Substitutions in a minibinder against a Neisseria Knr4/Smi1-like protein

The target is a Knr4/Smi1-like domain-containing protein from an unclassified Neisseria.

Target sequence, possibly a single domain: MHYTDRIAKLYALSEDEGCRNEAALAAAEKQAGGALPAALKQYLRRLGGSAAANQSFNRLLAATGYTRDSGDGFLIFCEEYQQAAVWGIRHEDSAAEDPPVYVCYNTAESGGWLLENEKLSAFLWKNALFNGTMEGLRFVANYVGEEPLPPAALQRIAERRQRLDELCDRGADYYTRGDTDAVVVCKNAAGEATGLFVGSQDQECFNELLDIFDSDDDWSYTSYDEENEE

Starting binder sequence: MDELIEKIDEWEESEEFRELYLEKMAEYANGELTASEVLEEFESIIEEKFDITEETEEDEKKYDRYMNKMKKKYVGSILIAIIFRLIKE

In silico complex, binder last:
Amino acid sequence: MHYTDRIAKLYALSEDEGCRNEAALAAAEKQAGGALPAALKQYLRRLGGSAAANQSFNRLLAATGYTRDSGDGFLIFCEEYQQAAVWGIRHEDSAAEDPPVYVCYNTAESGGWLLENEKLSAFLWKNALFNGTMEGLRFVANYVGEEPLPPAALQRIAERRQRLDELCDRGADYYTRGDTDAVVVCKNAAGEATGLFVGSQDQECFNELLDIFDSDDDWSYTSYDEENEE
Amino acid sequence: MDELIEKIDEWEESEEFRELYLEKMAEYANGELTASEVLEEFESIIEEKFDITEETEEDEKKYDRYMNKMKKKYVGSILIAIIFRLIKE
């Protein structure tokens, strides 16, 4: 199964939901001033119309038909919602099918471009998972604290979920249970798990995610903290 | 209260908010603030800027629901700053 179909399953998108037609892709290439990498077009073709996957926290600019030139050799195609980070593809890599992705952090002490992923497809996949756990999926929860997760919590994650090894890096590990949920485990410099972001489109699957902790009060935020106004 | 929430939403899209947001993310990334302190500071800034005061129980509940929604965005921002901190270190 192609990873874009896995994302579509996670977001409960029908076959026609989220798709972009070839005219929209051609317009995006015209705006960019040249061809976009094949992996980006393949993603946009299947998922480019999903605001939940592409705009819910990190904003995939290419999905709206707009990219920008960094001025120092990169095509910027994605940004964090306040531009604390931007992601780009080197201009000389644009002919590659699945080129590397770089990140530039926009803080007073940041500088330069750092490698984010060797393959654009891996970046797009993990970005859709992360956006999903933030707001893109109907039910989300997170823990952000200074203390590591209890070993029991980590065990509950791993018992029922596949670790997506191709997406994991120094900063985060990614898990799913058959594309019905998404789990992002954030790590500190010592490799300790100190943050946790989870989500699902399905309420029953989400209730199972909440069992990662012994008590619902252990979460920093859940979708259930927001009441319906009805 | 609905007009007040709309004003806060408009402010969140402003350059003023973006500059504040980037400042707090840098302070977190540098170890000057904890995650809890960042969240507390954002809440305090909103309450001071918009002069949030208790008017009725209904308004208080609506504001609290709104602030819970805002806090999840700030948690995501802290994750981005955590990743930056790891790369910087």
């Amino acid at each position: 199964m192609h990873y874009t179909d896995r994302i579509a399953k996670l977001y409960a998108l029908s076959e026609d939901e989220g798709c972009r037609n070839e005219a929209a892709l051609a317009a995006a290439e015209k705006q960019a001033g040249g061809a976009l990498p094949a992996a980006l077009k393949q993603y946009l073709r299947r998922l480019g119309g999903s605001a939940a996957a592409n705009q819910s926290f990190n904003r995939l600019l290419a999905a709206t038909g707009y990219t920008r030139d960094s001025g120092d050799g990169f095509l910027i195609f994605c940004e964090e919602y306040q531009q604390a980070a931007v992601w780009g593809i080197r201009h000389e890599d644009s002919a590659a099918e699945d080129p590397p992705v770089y990140v530039c952090y926009n803080t007073a002490e940041s500088g330069g471009w750092l490698l984010e992923n060797e393959k654009l497809s891996a970046f797009l996949w993990k970005n859709a998972l992360f956006n999903g756990t933030m707001e893109g999926l109907r039910f989300v929860a997170n823990y952000v604290g200074e203390e590591p997760l209890p070993p029991a919590a980590l065990q509950r994650i791993a018992e029922r979920r596949q670790r997506l090894d191709e997406l994991c890096d120094r900063g985060a590990d990614y898990y799913t249970r058959g594309d019905t949920d998404a789990v992002v485990v954030c790590k500190n410099a010592a490799g300790e798990a100190t943050g946790l972001f989870v989500g699902s489109q399905d309420q029953e699957c989400f209730n199972e995610l909440l069992d990662i902790f012994d008590s619902d009060d252990d979460w920093s935020y859940t979708s259930y903290d927001e009441e319906n106004e009805e | 209260m609905d007009e007040l929430i709309e004003k806060i939403d408009e402010w969140e899209e402003s350059e003023e908010f973006r500059e504040l947001y980037l400042e707090k993310m840098a302070e977190y990334a540098n170890g000057e603030l904890t995650a809890s302190e960042v969240l507390e500071e954002f809440e305090s800034i909103i309450e001071e800027k918009f002069d949030i005061t208790e008017e009725t129980e209904e308004d208080e509940k609506k504001y609290d629901r709104y602030m819970n929604k805002m806090k999840k965005k700030y948690v995501g921002s802290i994750l981005i700053a955590i990743i930056f901190r790891l790369i910087k270190e």

All structures here, and all judgments of whether binding rises, falls or holds, are computed rather than measured.

1. Q: Is L86M predicted to let the binder engage the target more strongly? A: No, about as strongly. In the binder's fourth helix, Leu86 rests against the target's Ala189. The longer methionine also reaches the target's Arg170, Gly171 and Asn188, but binder Lys88 loses its salt bridge to target Glu109. The two effects may cancel, and the parent sequence stays.

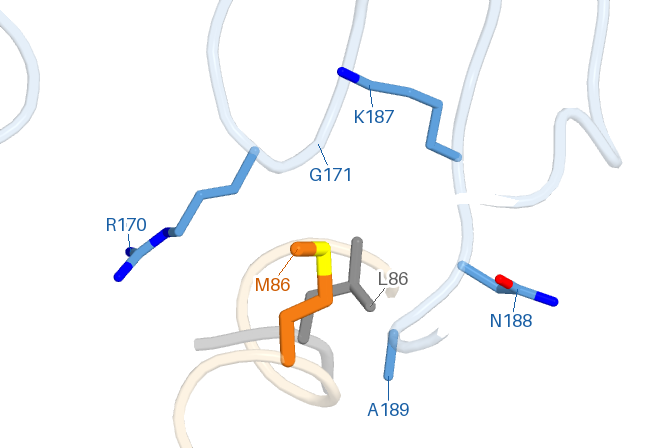
L86M near the target's Arg170, Gly171, Asn188 and Ala189, with the old side chain gray, the new one orange and target residues blue. In every panel, a dashed line is a polar contact in that particular model; the text counts only contacts that most of the models share.

2. Q: Is K72N+V75W+G76I+L79W tolerated without loss of predicted affinity? A: Yes, with affinity about unchanged. In the fourth helix, Asn72 still meets the target's Tyr221 but cannot keep lysine's salt bridge to Glu226. Binder Val75 and Leu79 had covered the target's Val144, Phe130, Cys186 and Phe197, whereas neither tryptophan nor Ile76 finds a lasting contact. The binder shifts, perhaps to accommodate the bulk. The contacts do not explain why the prediction holds up, and the parent sequence is kept.

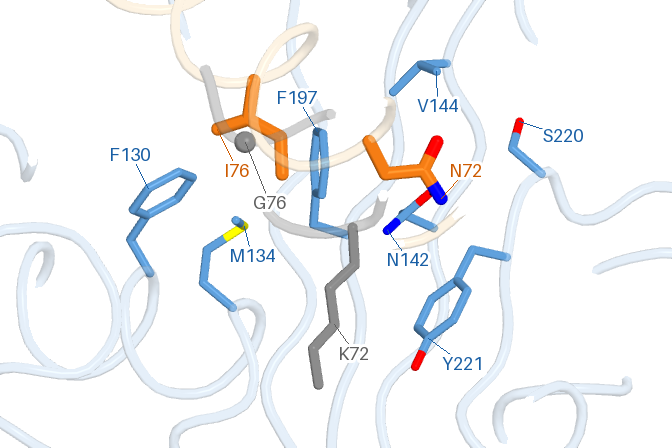
K72N and G76I with the target's Phe130, Met134, Val144, Phe197 and Tyr221.

3. Q: Is M25L expected to make the binder stickier toward the target? A: No, likely unchanged. Met25, in the binder's second helix, has no consistent partner on the target, and leucine only grazes the target's Ala84. Binder Glu12 gains a backbone hydrogen bond to target Gln82, to no evident benefit. The substitution is not kept.

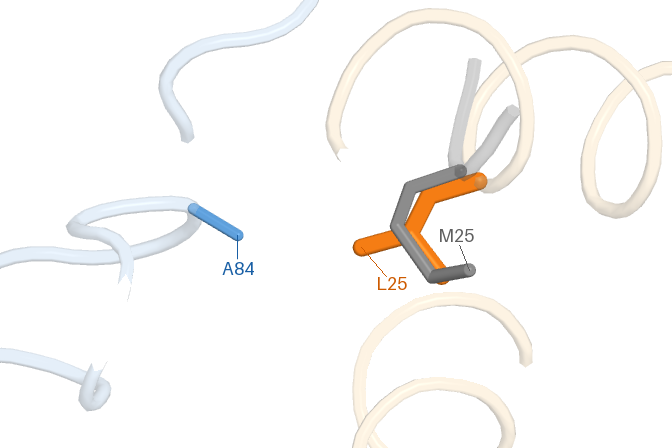
M25L beside the target's Ala84.

4. Q: Would dropping R18V+Y28I+K72Q+I83V from the panel mean missing a better binder? A: No, drop it; predicted binding declines. In the second helix, valine cannot make Arg18's hydrogen bond to the backbone of target Gln82. Binder Gln72 trades the salt bridge with target Glu226 for a hydrogen bond to the Thr133 backbone, and binder Lys88 loses its salt bridge too. Binder positions 28 and 83 contribute little contact before or after. The lost polar links may matter, but no one substitution can be blamed.

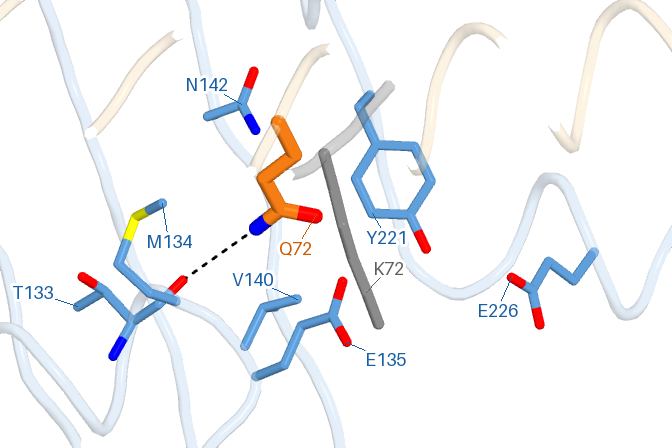
K72Q among the target's Thr133, Tyr221 and Glu226.

5. Q: With R18T+A26D+N68Q+K69R, would you expect a stronger or weaker binder? A: Weaker, and the variant cannot be placed reliably on the target, so its contacts are unknown. In the parent sequence, which stays, Arg18 bonds to target Gln82, Ala26 lies against Thr107, Asn68 brushes Tyr221 and Asp225, and Lys69 leans on Glu226. An aspartate at 26 might be repelled by the target's nearby Glu109, though that is only an inference.

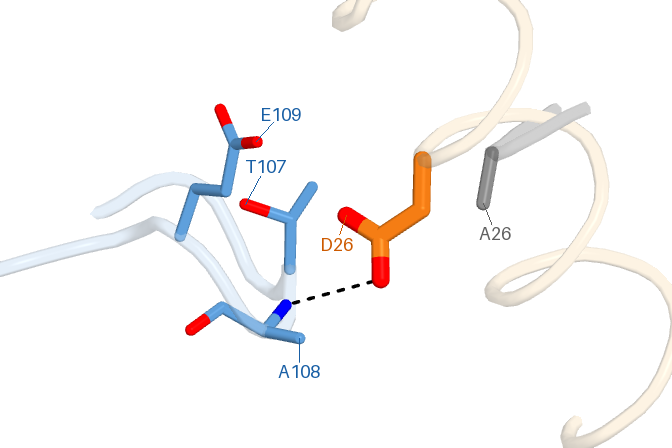
A26D by the target's Thr107, Ala108 and Glu109.

6. Q: Is R18F+K72L+S77Y+L86M predicted to let the binder engage the target more strongly? A: No, much less strongly, with no trustworthy bound arrangement, so the parent sequence stands. The side chains that bonded to the target's Gln82 and Glu226 are gone, and a bulky tyrosine replaces Ser77 close to the target's Phe57, Glu80 and Tyr81. L86M was neutral alone, which points toward the other substitutions. Every variant replacing Arg18 so far has fared worse, though always alongside other changes.

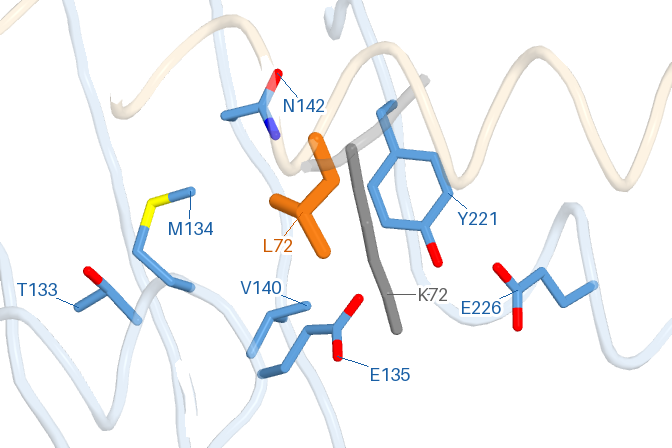
K72L among the target's Met134, Glu135, Tyr221 and Glu226.

7. Q: Is I78F tolerated without loss of modelled affinity? A: Yes, with affinity essentially unchanged. Ile78, in the fourth helix, makes no regular contact, while the larger phenylalanine reaches the target's Val144. Binder Met25 also settles against target Ala84. These added nonpolar contacts apparently count for little, and the substitution is left behind.

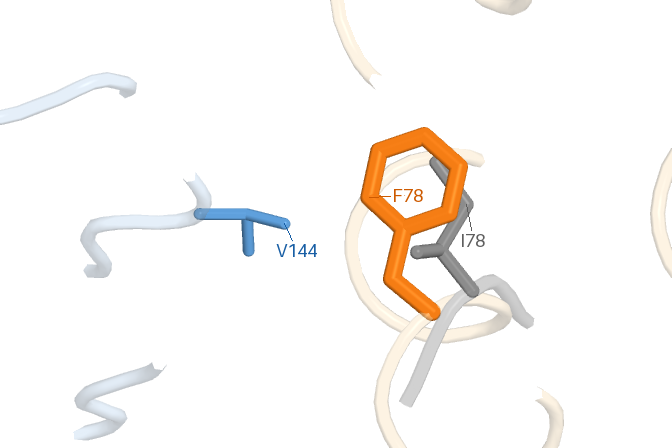
I78F next to the target's Val144.

8. Q: Is R65H+K72M+A81L+F84L expected to make the binder stickier? A: Yes, likely much stickier, and this becomes the parent sequence. All four sit in the fourth helix. His65 replaces a salt bridge to the target's Glu227 with a hydrogen bond and packing against Asp225. Met72 gives up the target's Glu226 but lies across Met134, Glu135 and Tyr221, as suits a long, flexible, nonpolar side chain. Leu81 reaches the target's Tyr105, which alanine did not, and Leu84 keeps that ring while releasing Thr107 and Ser110. Binder Arg18 also gains a hydrogen bond to target Gln83. Closer packing plausibly outweighs the lost salt bridges, but the credit belongs to the group.

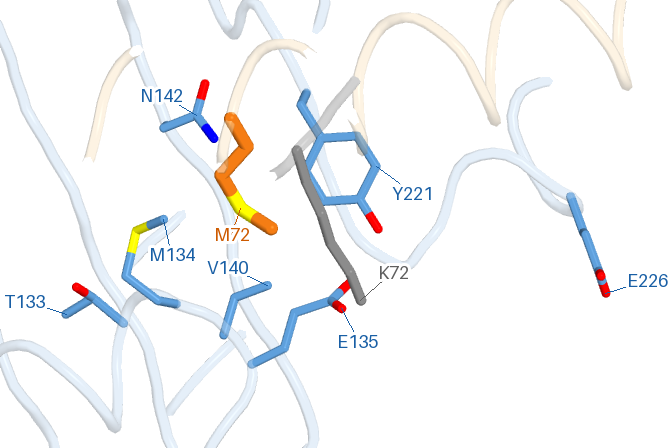
K72M among the target's Met134, Glu135, Tyr221 and Glu226.

9. Q: Would leaving V75A off the panel mean missing a better binder? A: Yes, keep it; it is predicted to bind better and becomes the parent sequence. Alanine touches the same target residues as valine, Val144 and Phe197. Elsewhere, binder Ser36 gains contact with target Glu146, while binder Lys73 loses Phe57. Alanine favors helices, and its small size may let the fourth helix seat more comfortably, consistent with tryptophan finding no hold here earlier.

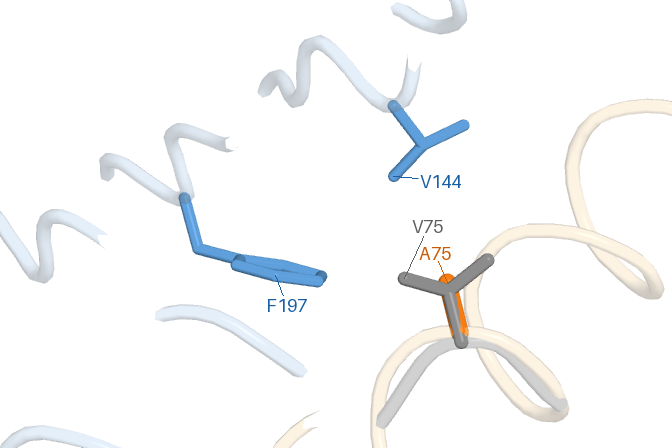
V75A facing the target's Val144 and Phe197.

10. Q: With A26H, would you call the modelled result a stronger or weaker binder? A: Neither; it is comparable. Ala26, in the second helix, touches the target's Thr107, and histidine moves that contact along the same loop to Ala108 and Glu109. This looks like an even exchange, and alanine stays.

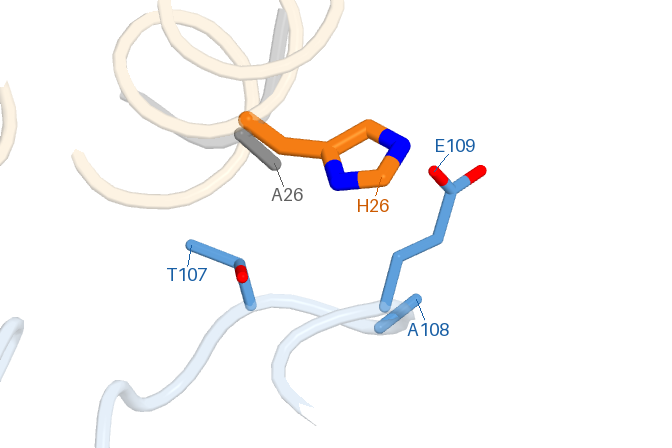
A26H along the target's Thr107, Ala108 and Glu109.

11. Q: Is Y21H predicted to let the binder engage the target more strongly? A: Yes, more strongly, and it joins the parent sequence. In the second helix, Tyr21 hydrogen-bonds to the target's Glu80 and presses against Glu80, Tyr81 and Gln82. Histidine keeps only Gln82, while binder Leu22 gains target Asn106. The contacts alone do not explain the improvement, though a smaller ring may crowd this loop less.

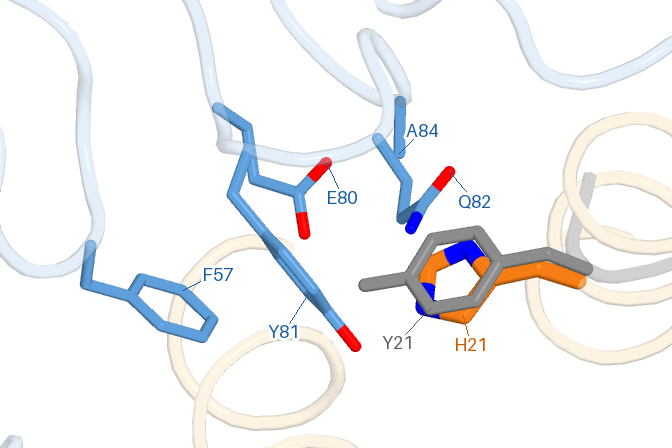
Y21H beside the target's Glu80, Tyr81 and Gln82.

12. Q: Is N30K tolerated without loss of predicted affinity? A: Yes, with affinity about level. Asn30, in the second helix, rests against the target's Glu109. Lysine could pair with that acid in principle, yet it forms no persistent contact. Binder Leu86 gains a backbone hydrogen bond to target Arg170 and touches Asn188, without net benefit. Asparagine is retained.

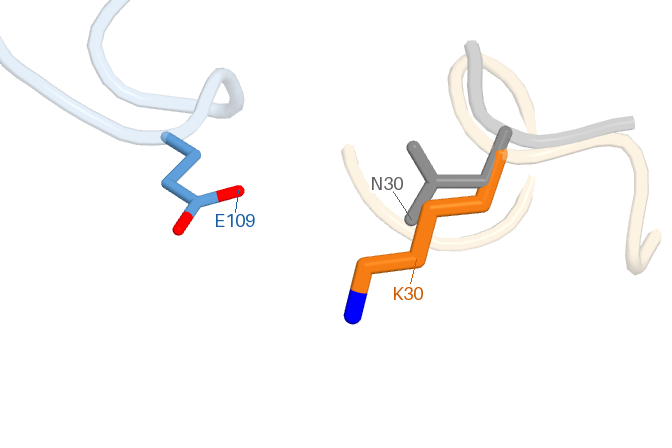
N30K near the target's Glu109.

13. Q: Is I87H expected to make the binder stickier? A: No, likely unchanged. Near the end of the fourth helix, Ile87 now only skims the target's Leu114, and histidine skims Arg170 instead. Binder Leu22 loses contact with target Thr107. Position 87 seems too loosely engaged for this swap to matter, and the parent sequence stays.

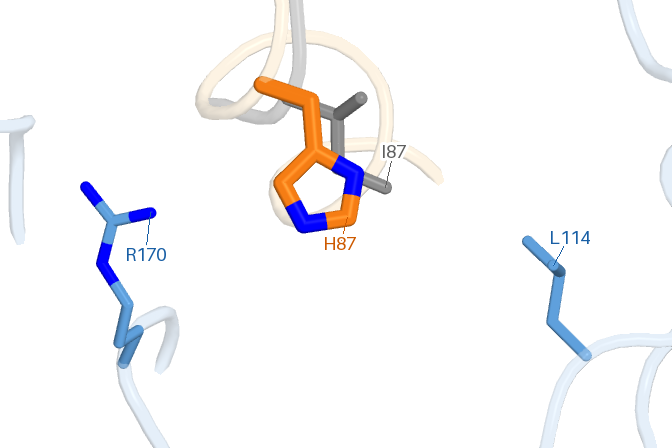
I87H with the target's Leu114 and Arg170.

14. Q: Would omitting S36Q from the panel mean missing a better binder? A: No, it is predicted to bind about the same. Ser36, in the third helix, hydrogen-bonds to the target's Glu146. The longer glutamine still touches Glu146 but bonds to the target's Val144 backbone instead. One hydrogen bond replaces another, and serine stays.

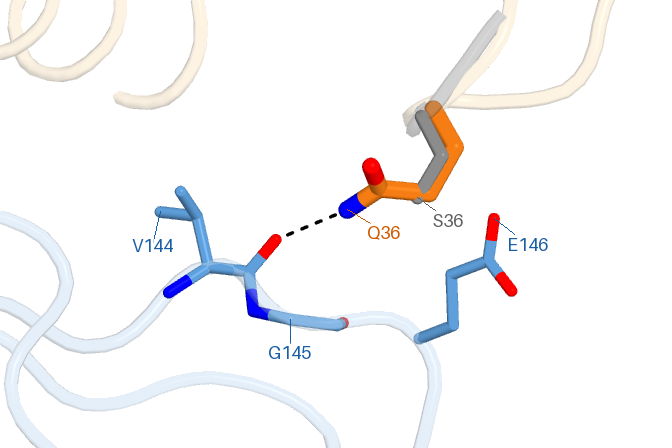
S36Q by the target's Val144, Gly145 and Glu146.

15. Q: With H65R, would you expect a stronger or weaker binder? A: Neither; it is comparable, so histidine remains. Binder His65 lies against the target's Tyr221 and Asp225. The restored arginine bonds to the target's Asp225 backbone and touches Asp225 and Glu229. This reversal suggests that the large gain in variant 8 came mainly from positions 72, 81 and 84, singly or together.

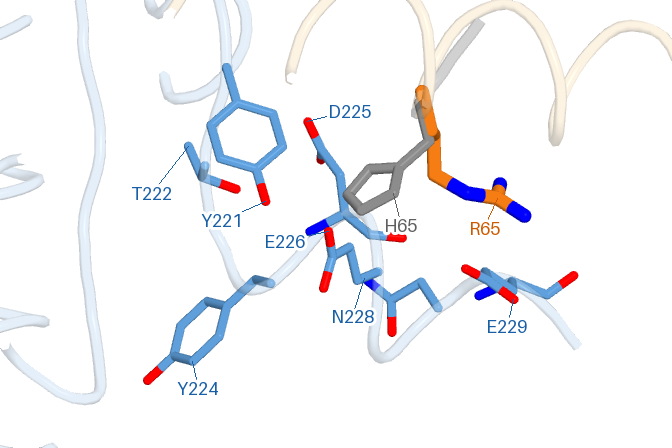
H65R near the target's Tyr221, Asp225 and Glu229.

16. Q: Is N30E predicted to let the binder engage the target more strongly? A: No, about as strongly. Where binder Asn30 touched the target's Glu109, glutamate brings a like charge close by, with no clear penalty. Since lysine was also neutral, charge here seems to matter little, perhaps because water screens it. The substitution is not kept.

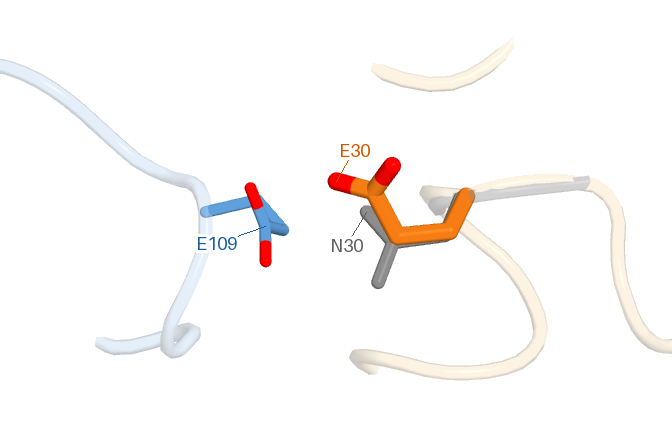
N30E near the target's Glu109.

The best design overall carries Y21H+R65H+K72M+V75A+A81L+F84L. It is predicted to bind far better than the start, with a confidently modelled interface.

Final binder sequence: MDELIEKIDEWEESEEFRELHLEKMAEYANGELTASEVLEEFESIIEEKFDITEETEEDEKKYDHYMNKMKMKYAGSILILIILRLIKE

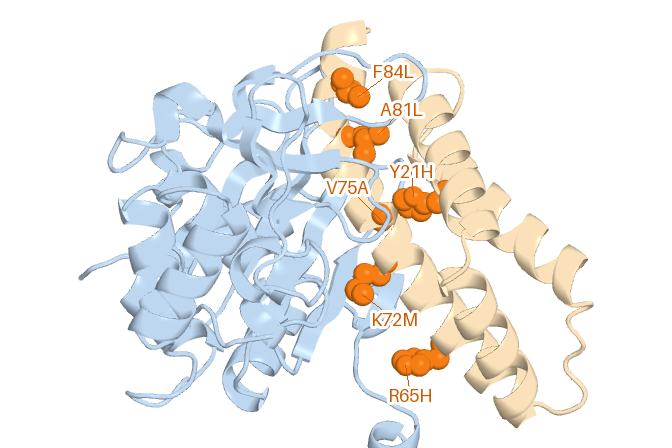
The whole final complex, with the target pale blue, the binder pale orange and the side chains that differ from the start as orange spheres.

For this target, the predictions favor a mostly nonpolar face on the binder's fourth helix. Binder Leu79 and Ile80 cover the target's Phe130, with Leu79 extending to Cys186 and Phe197, and Ile80 to Phe57 and Trp87. Binder position 75 does best with a small side chain against the target's Val144 and Phe197. Methionine at 72, over the target's Met134 and Tyr221, is favored as a set with leucines at 81 and 84 on the target's Tyr105.

The binder's second helix holds the target's Gln82 loop, where histidine is preferred to tyrosine at 21 and Arg18 is prudent to keep. Around the edges, binder position 36 accepts serine or glutamine beside the target's Glu146, and 65 accepts histidine or arginine beside Asp225.

The predictions discourage the combinations that replace Arg18, and they give no reward for the extra bulk tried at binder positions 75, 76, 78 and 79 or for either charge at 30. They appear to favor a comfortable fit over simply adding contacts.